# Editing a nanobody against an HPt domain-containing protein

The target is an HPt domain-containing protein from unclassified Desulfobacteraceae: MNLRKLSKNLGLEEEEYLELFELFVESSMEDLNKLWFAIDIASTEKVARIAHSLKGASLNLGLNEFEEIAKAIAKTARNGQLEKTAQLAKTLQEKLDNAVGC

The starting nanobody, numbered sequentially rather than by an antibody scheme: QVQLVESGGGLVQAGGSLRLSCAASGSNFSKLRLGWYRQAPGKQREVVATSWYTYSLEYADSVKGRFTISRDNDKNTVDLQMNNLKPEDTADYYCRAQDFSSSSGDADYWGQGTQVTVSS

Predicted starting complex, target first:
Amino acid sequence: MNLRKLSKNLGLEEEEYLELFELFVESSMEDLNKLWFAIDIASTEKVARIAHSLKGASLNLGLNEFEEIAKAIAKTARNGQLEKTAQLAKTLQEKLDNAVGC
Amino acid sequence: QVQLVESGGGLVQAGGSLRLSCAASGSNFSKLRLGWYRQAPGKQREVVATSWYTYSLEYADSVKGRFTISRDNDKNTVDLQMNNLKPEDTADYYCRAQDFSSSSGDADYWGQGTQVTVSS
Repeated sequence: MNLRKLSKNLGLEEEEYLELFELFVESSMEDLNKLWFAIDIASTEKVARIAHSLKGASLNLGLNEFEEIAKAIAKTARNGQLEKTAQLAKTLQEKLDNAVGC
Repeated sequence: QVQLVESGGGLVQAGGSLRLSCAASGSNFSKLRLGWYRQAPGKQREVVATSWYTYSLEYADSVKGRFTISRDNDKNTVDLQMNNLKPEDTADYYCRAQDFSSSSGDADYWGQGTQVTVSS
């Protein structure tokens, strides 16, 4: 994660961006648990809705990798490909963990 | 590897309470996505409650307000407190752990299950 580039692109100080990023991380962890739950009940509607929220939050912070993965989650869920959806959710989780040093 | 052992199942009267416990062995317990699942006779296994990180909890609609999942990272346990039990809660209950930090393919672990029977 390039904090200096990301904050500059949004017209924010680095500390301001970090505050937004911490909120994004917290919200995304909650959404990922909801996403896994939606996958467990095979609800493509709920998966797509949660993925849309993750995509929007990622876009707002200029997090292109997260946005692209979230978009793919929504697409595979709409196509009934929940195994691929689960693989993408795992990828998103791994990238989120790496971004926060987990 | 993670090994899961459930306990606390049994026979209980409707309206009663029961606490299930799952003891986990292995490393990285605090990072595991933990859950309780159940399978009633003739039905598919369904998710009951999940816990990921200290503040991320989800419950099936049928158990909201009655069941509480909790984890203890010091004791490596995840518990399910079941209150106001109904005959419809009768099922085999399974503990599950998912380890997303592993790059190898088999990061999904299940316990042997514990039977809960709720009599009217």

All structures here are models, and all effects on binding are predicted from them, not measured.

## Mutant 1

The edits are Tyr55→Phe/Glu58→Gly/Tyr59→Trp, all in the binder's CDR2. Tyr55 rests against target Glu26, Glu58 lies across target Asn33, Lys34 and Phe37, and Tyr59 grazes that same phenylalanine.

The mutant's predicted grip is looser, so the starting design remains the incumbent. No reliable pose emerges. Glycine strips away a well-engaged side chain and may loosen the backbone, but the other edits could share the blame.

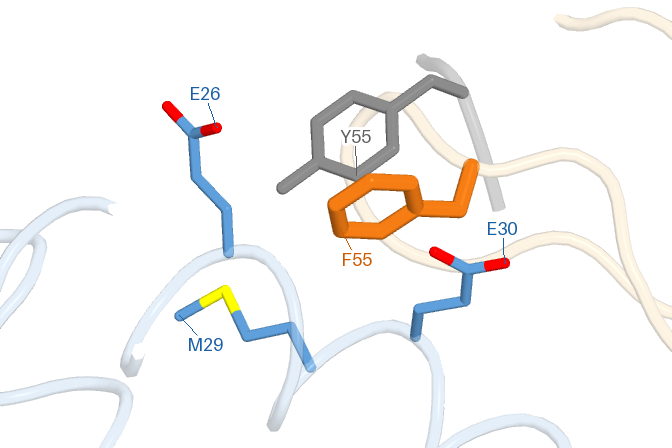
Tyr55→Phe near target Glu26, Met29 and Glu30, with the old side chain gray, the new one orange and target residues blue. Throughout, dashed lines are the polar contacts of just the one model drawn; the text goes by what most predictions agree on, which may be fewer bonds.

## Mutant 2

Leu57→Pro replaces a CDR2 residue that only brushes target Asn33.

The model suggests that this greatly enhances recognition, and the mutant becomes the incumbent. Pro57 makes no lasting contact itself. Instead, binder Tyr55 leaves target Glu26 and gains target Asn33, while binder Arg33 and Thr50 lose their hydrogen bonds to that asparagine. Proline restricts the backbone, so I suspect it holds the loop in a shape that seats better.

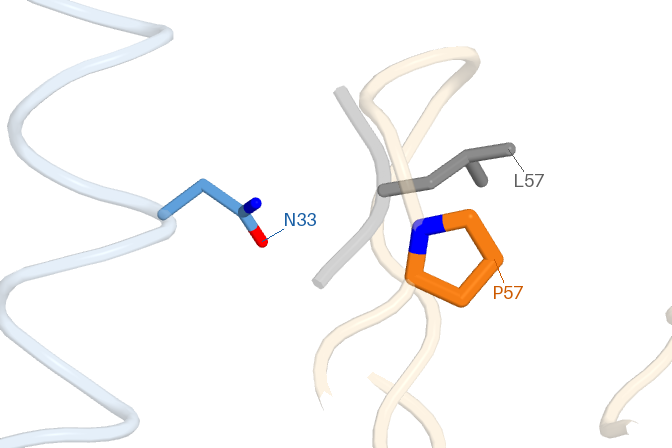
Leu57→Pro beside target Asn33.

## Mutant 3

Next is Trp52→Leu/Tyr55→Leu/Ser102→Val. In CDR2, Trp52 spreads over target Met29, Leu32, Asn33, Trp36 and Gln93, and Tyr55 covers target Met29, Glu30 and Asn33. Ser102, in CDR3, skims target Glu94.

Versus the incumbent, this mutant is predicted to bind better, and all three edits carry forward. Leu52 retains only Asn33, Leu55 keeps the tyrosine's partners, and Val102 grazes target Lys90. Binder Tyr53 gains hydrogen bonds to target Gln93 and Asp97, and lies against the latter. Removing bulk may let it settle in, though no single edit can take the credit.

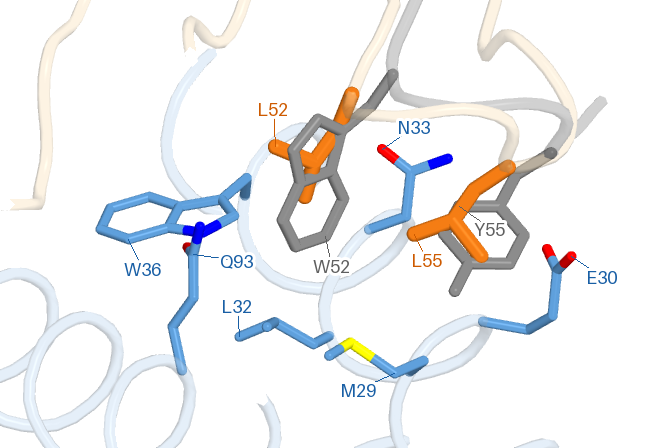
Trp52→Leu/Tyr55→Leu with target Met29, Glu30, Leu32, Asn33, Trp36 and Gln93.

## Mutant 4

Tyr59→Leu swaps an aromatic for an aliphatic side chain where CDR2 just reaches target Phe37.

The computed outcome is essentially no change, and the incumbent stands. Leucine makes the same glancing contact, which suggests that the tyrosine's ring and hydroxyl contribute little.

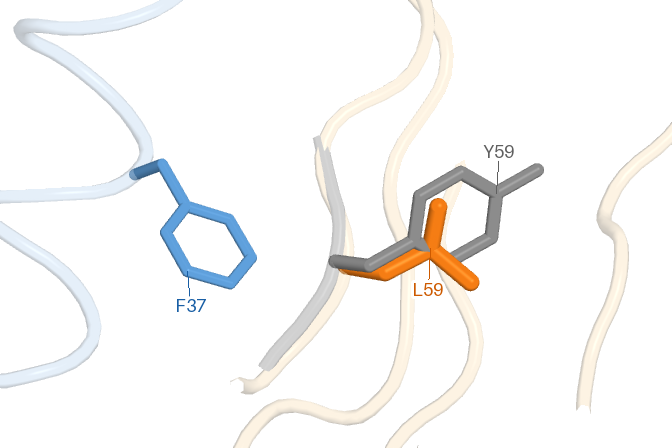
Tyr59→Leu near target Phe37.

## Mutant 5

In Asn28→Asp/Leu52→Gln/Glu58→Gln, the CDR1 residue Asn28 has no regular partner. Leu52 sits against target Asn33, while Glu58 lies on target Lys34 and Phe37 and forms a salt bridge with the lysine.

Predicted affinity is higher, making this the incumbent. Asp28 stays out of contact, Gln52 hydrogen-bonds to target Gln93, and Gln58 keeps its packing without the salt bridge. Binder Tyr53 gives up target Met29 and its bond to Gln93, and binder Phe100 slips off target Lys90. An amide at 52 plausibly suits its polar neighbor, and neutralizing 58 may help on a rather acidic face, but these effects are not separated.

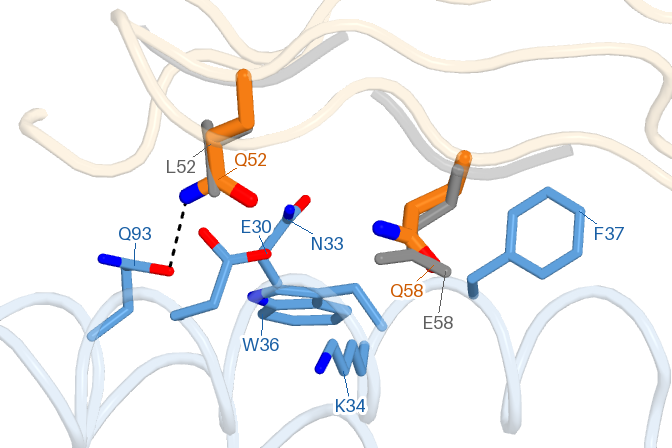
Leu52→Gln/Glu58→Gln among target Glu30, Asn33, Lys34, Trp36, Phe37 and Gln93.

## Mutant 6

Arg33→Tyr/Leu55→Lys/Phe100→Met touches all three CDRs. Binder Arg33 lies on target Trp36 and forms a salt bridge with target Asp40. Leu55 covers target Met29, Glu30 and Asn33, and Phe100 meets target Trp36 and Gln93.

Here predicted binding drops sharply, and none of the edits is kept. The model cannot place the binder with confidence. Losing the salt bridge while altering two nonpolar contacts is probably too much.

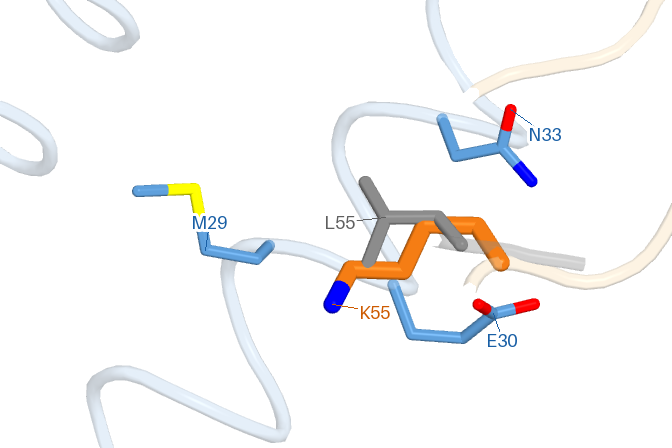
Leu55→Lys beside target Met29, Glu30 and Asn33.

## Mutant 7

The edits are Leu55→Ala/Val102→Pro/Ala107→Gly. Leu55 spans target Met29, Glu30 and Asn33. In CDR3, the backbone of Val102 now hydrogen-bonds to target Lys90, and Ala107 has no steady partner.

The modelled grip is looser, so the incumbent stays. Ala55 reaches only Asn33, Pro102 loses the hydrogen bond and skims target Glu94, and Gly107 remains unengaged. Binder Phe100 regains Lys90, but binder Thr50 comes off target Phe37. Both the shorter side chain at 55 and the lost backbone bond are plausible costs.

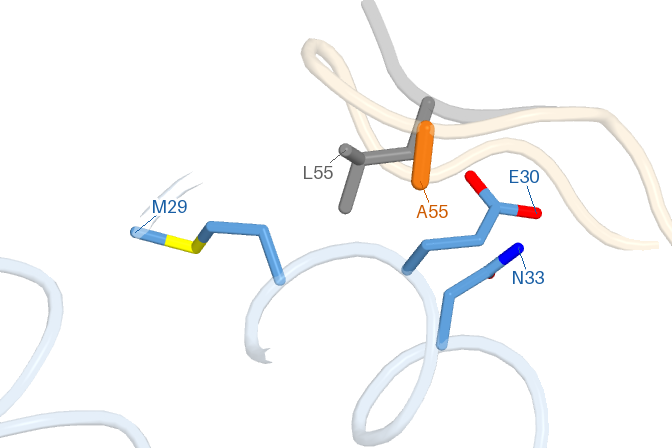
Leu55→Ala with target Met29, Glu30 and Asn33.

## Mutant 8

In Ser56→Asn/Phe100→Val/Ser103→Arg, the CDR2 residue Ser56 bonds to target Glu30 and Asn33 through backbone contacts, and also to Glu30 through its hydroxyl. Phe100 leans on target Trp36 and Gln93, while Ser103 in CDR3 grazes target Lys90 and Glu94.

The model suggests that recognition is about the same, and the incumbent is retained. Asn56 preserves the backbone bonds but otherwise just packs against Glu30. Val100 keeps both partners, Arg103 merely brushes Glu94, and binder Val102 loses its bond to Lys90. A smaller hydrophobe seems workable at 100, although gains and losses could be cancelling.

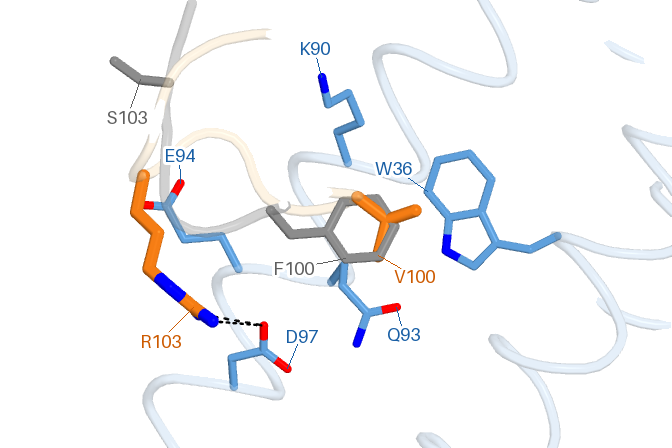
Phe100→Val/Ser103→Arg with target Trp36, Lys90, Gln93, Glu94 and Asp97.

## Mutant 9

Leu55→Arg/Gln58→Trp/Ser103→Phe enlarges three side chains. Leu55 lies over target Met29, Glu30 and Asn33, Gln58 over target Lys34 and Phe37, and Ser103 at the fringe of target Lys90 and Glu94.

The mutant is predicted to bind far worse than the incumbent and is discarded. It has no dependable pose. Crowding between CDR2 and the target helix is a reasonable guess.

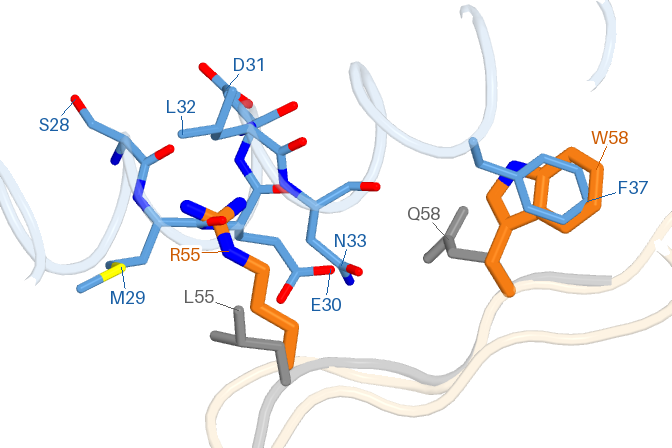
Leu55→Arg/Gln58→Trp overlaid on the incumbent's pose, with target residues including Met29, Glu30, Asn33 and Phe37.

## Mutant 10

Next comes Arg33→Pro/Tyr53→Met/Ser103→Pro. Binder Arg33 engages target Trp36 and Asp40, Tyr53 lies against target Asp97 and hydrogen-bonds to it, and Ser103 barely reaches target Lys90 and Glu94.

The computed outcome is a large loss, leaving the incumbent in place. No convincing complex forms. Neither proline at 33 nor methionine at 53 can replace the polar link to an aspartate, and the new prolines may also distort the backbone.

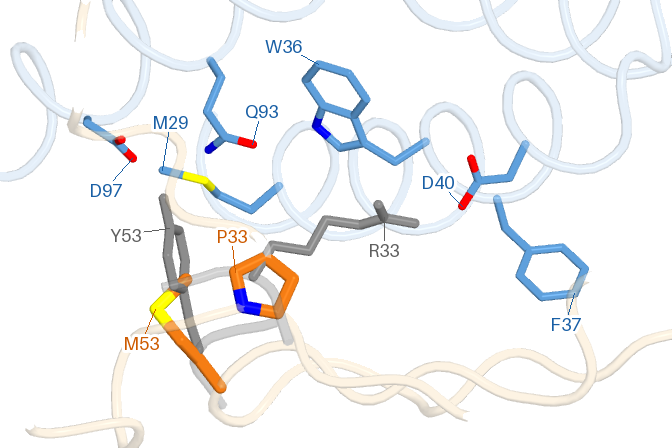
Arg33→Pro/Tyr53→Met with target Met29, Trp36, Phe37, Asp40, Gln93 and Asp97.

## Mutant 11

Leu55→Asn/Gln58→Trp/Tyr59→Ser stays within CDR2. Leu55 contacts target Met29, Glu30 and Asn33, Gln58 contacts target Lys34 and Phe37, and Tyr59 skims Phe37.

Predicted affinity is much lower, and the edits are dropped. The binder's placement is again uncertain. Trp58 is shared with mutant 9, which makes its bulk a suspect, but both mutants also give up Leu55.

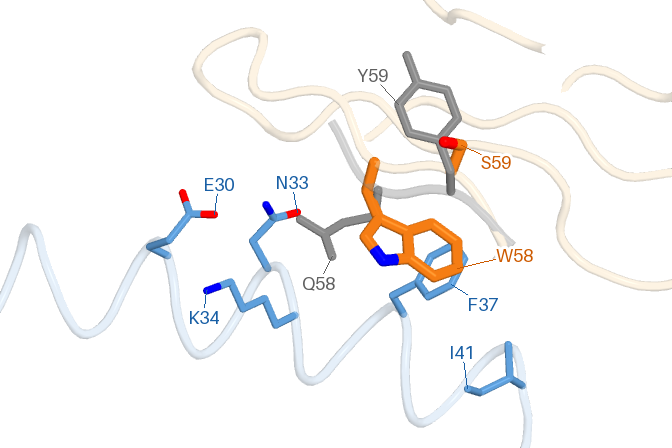
Gln58→Trp/Tyr59→Ser superimposed on the incumbent's pose, near target Glu30, Asn33, Lys34, Phe37 and Ile41.

## Mutant 12

In Gln52→Ser/Gln58→Asp/Gln98→Tyr, three binder glutamines change. Gln52 hydrogen-bonds to target Gln93, Gln58 rests on target Lys34 and Phe37, and Gln98 in CDR3 makes no consistent contact.

Here modelled binding falls steeply, so the incumbent holds. Without a trustworthy pose I can only suggest that serine and aspartate are too short to reach their partners. Charge alone is an unlikely explanation, since earlier incumbents dock with glutamate at 58.

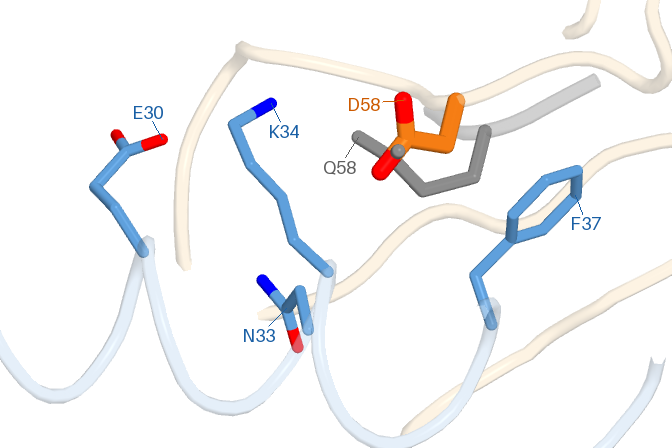
Gln58→Asp among target Glu30, Asn33, Lys34 and Phe37.

## Mutant 13

The edits are Leu55→Glu/Tyr59→Asn/Ser103→Phe. Leu55 sits on target Met29, Glu30 and Asn33. Tyr59 lightly touches target Phe37, as Ser103 does target Lys90 and Glu94.

The predicted grip is looser, and nothing carries forward. Glu55 keeps Met29 and Asn33 but brings its negative charge close to Glu30. Asn59 still grazes Phe37, Phe103 settles against Glu94, and binder Gln52 adds contact with target Asn33. Repulsion between the glutamates probably outweighs the extra packing.

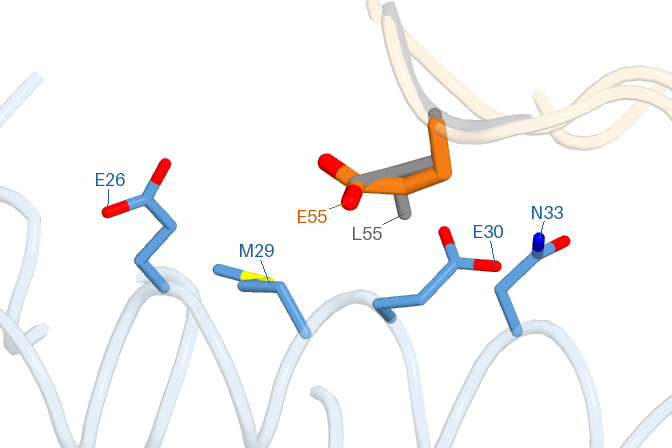
Leu55→Glu with target Glu26, Met29, Glu30 and Asn33.

## Mutant 14

Gln52→Ile/Val102→Trp/Ser104→Gln alters Gln52, which bonds to target Gln93, and Val102, whose backbone bonds to target Lys90. Ser104, also in CDR3, only brushes that lysine.

The model suggests that these edits hinder recognition, so the incumbent remains. Ile52 lies against target Asn33, as leucine did, and neither Trp102 nor Gln104 holds a contact. Binder Gln58 picks up Asn33 and binder Phe100 picks up Lys90, apparently too little to repay the lost hydrogen bonds.

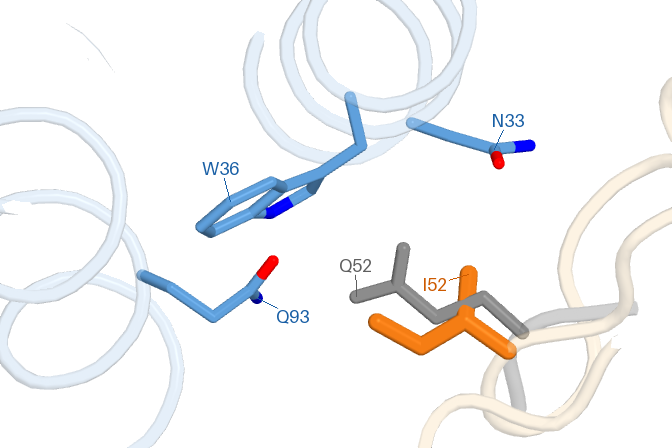
Gln52→Ile near target Asn33, Trp36 and Gln93.

## Mutant 15

Arg33→Lys keeps the positive charge at the CDR1 position that lies on target Trp36 and pairs with target Asp40.

Versus the incumbent, it is predicted to bind far worse and is set aside. Lysine still rests on Trp36, but the salt bridge disappears. Because this edit stands alone, it shows that charge is not enough here. Arginine's longer reach and flat, multiply hydrogen-bonding guanidinium probably let it serve both partners at once.

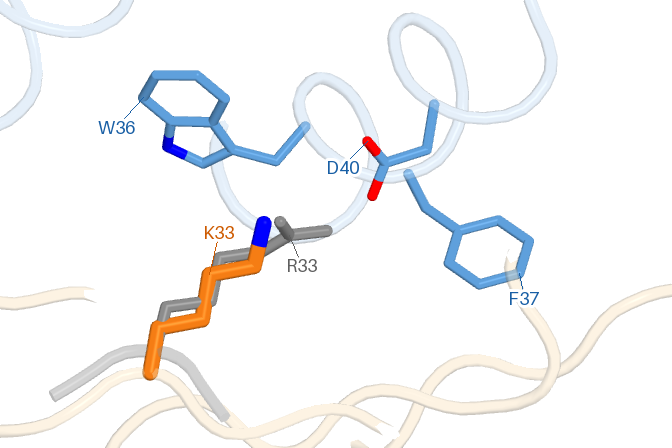
Arg33→Lys with target Trp36, Phe37 and Asp40.

## Mutant 16

Thr50→Trp/Leu55→Tyr/Gln58→Tyr puts three aromatics into CDR2. Thr50 and Gln58 both lie against target Phe37, with Gln58 also on target Lys34, and Leu55 covers target Met29, Glu30 and Asn33.

The predicted outcome is a heavy loss, and the incumbent is unchanged. The model finds no secure pose. Tyrosine at 55 docks in earlier incumbents, so crowding from two new rings around Phe37 seems the likelier trouble.

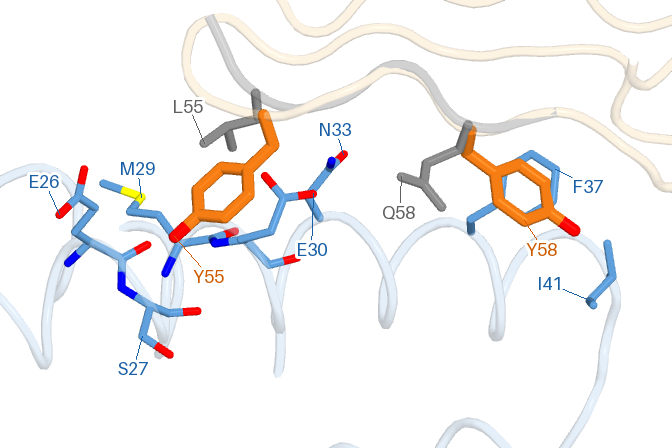
Leu55→Tyr/Gln58→Tyr laid over the incumbent's pose, with target residues including Met29, Glu30, Asn33 and Phe37.

## Mutant 17

In Arg33→Gly/Tyr59→Trp/Phe100→Val, binder Arg33 starts out engaging target Trp36 and Asp40. Tyr59 grazes target Phe37, and Phe100 meets target Trp36 and Gln93.

Computed affinity is far lower, so the edits go no further. The pose is unresolved. Val100 is accommodated in mutant 8, whereas even lysine cannot stand in for Arg33, so losing the arginine is probably the main cause.

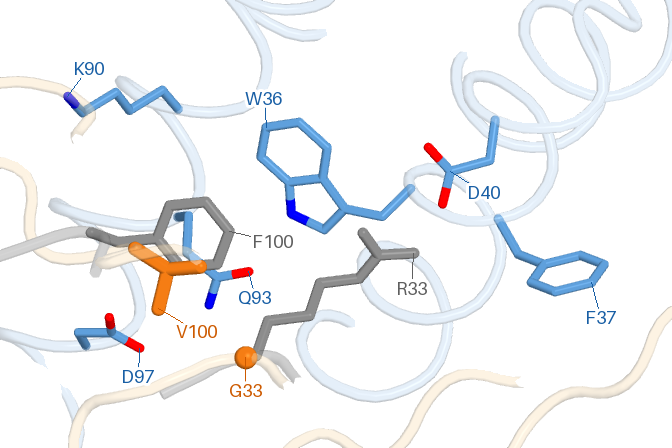
Arg33→Gly/Phe100→Val mapped onto the incumbent's pose, with target Trp36, Phe37, Asp40, Lys90, Gln93 and Asp97.

## Mutant 18

Phe100→Glu puts an acid in place of the CDR3 ring that rests on target Trp36 and Gln93.

Here predicted binding is greatly reduced, and the incumbent stays. Glu100 keeps only Trp36. The effect spreads: binder Tyr53 loses its hold on target Asp97, and framework Tyr37 stops packing against target Asp40. A carboxylate probably suits neither the tryptophan's nonpolar surface nor the nearby acids, and may shift the whole binder.

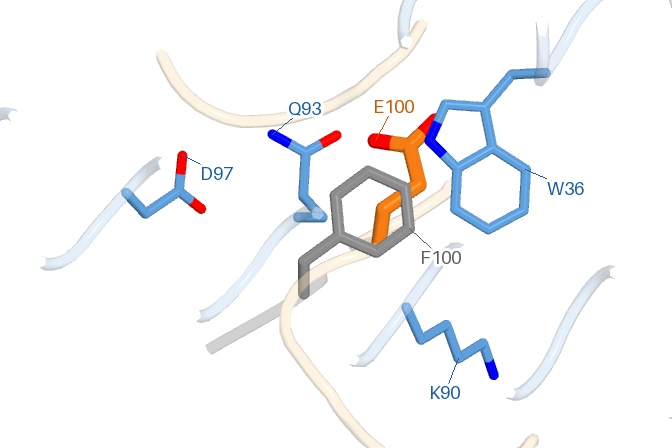
Phe100→Glu with target Trp36, Lys90, Gln93 and Asp97.

## Mutant 19

Phe100→Ile/Val102→Pro/Ser103→Gly is confined to CDR3. Phe100 contacts target Trp36 and Gln93, the Val102 backbone bonds to target Lys90, and Ser103 skims target Lys90 and Glu94.

The modelled grip is looser, and the incumbent is kept. Ile100 retains both partners, Pro102 trades the hydrogen bond for packing on Lys90 and Glu94, and Gly103 loses touch. Binder Gln52 and Tyr53 also let go of target Gln93 and Asp97, respectively. A reshaped CDR3 may be pulling CDR2 out of position.

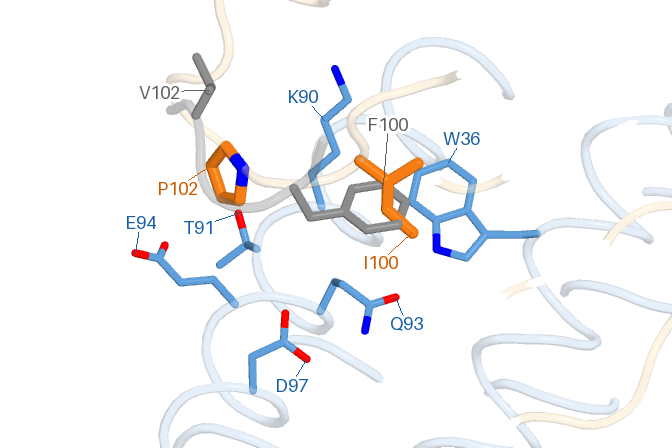
Phe100→Ile/Val102→Pro with target Trp36, Lys90, Thr91, Gln93, Glu94 and Asp97.

## What the target wants

The best design is mutant 5, carrying Asn28→Asp/Trp52→Gln/Tyr55→Leu/Leu57→Pro/Glu58→Gln/Ser102→Val. It has a confidently modelled interface and is predicted to bind far better than the start.

Its sequence: QVQLVESGGGLVQAGGSLRLSCAASGSDFSKLRLGWYRQAPGKQREVVATSQYTLSPQYADSVKGRFTISRDNDKNTVDLQMNNLKPEDTADYYCRAQDFSVSSGDADYWGQGTQVTVSS

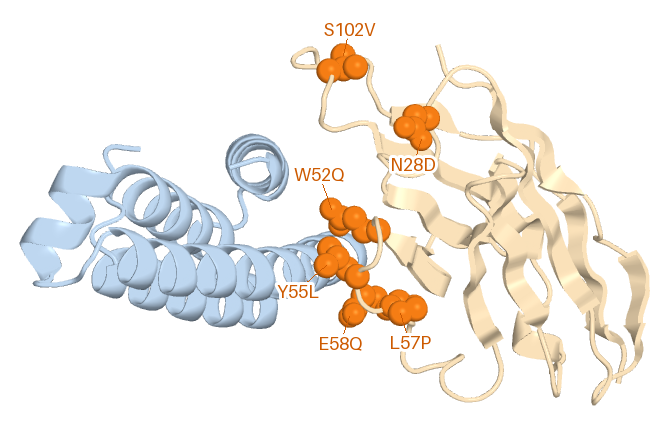
The final complex, with the target pale blue, the binder pale orange and side chains that differ from the start as orange spheres.

The predictions favor arginine at binder position 33, lying on target Trp36 and pairing with target Asp40. Binder Tyr37, Val47 and Arg96 also meet that aspartate, though they are never varied. Binder position 100 appears to need a nonpolar side chain against target Trp36 and Gln93, with phenylalanine retained and valine apparently tolerated.

In CDR2, the predictions favor Pro57, the only edit to give a large gain alone, probably through loop shape. The remaining preferences come from combined edits and are less certain. They point to leucine at 55 over target Met29, Glu30 and Asn33, and modest side chains such as Thr50 and Gln58 against target Phe37. They also favor keeping the hydrogen bonds from Gln52 to target Gln93, Tyr53 to target Asp97, the Ser56 backbone to target Glu30 and Asn33, and the Val102 backbone to target Lys90. Position 59 accepts leucine as readily as tyrosine.

On the binder, the predictions argue against replacing Arg33, even with lysine, and against acids at 55 or 100. More tentatively, they disfavor large rings at 50 and 58, very short side chains at 55 and 58, and proline at 102.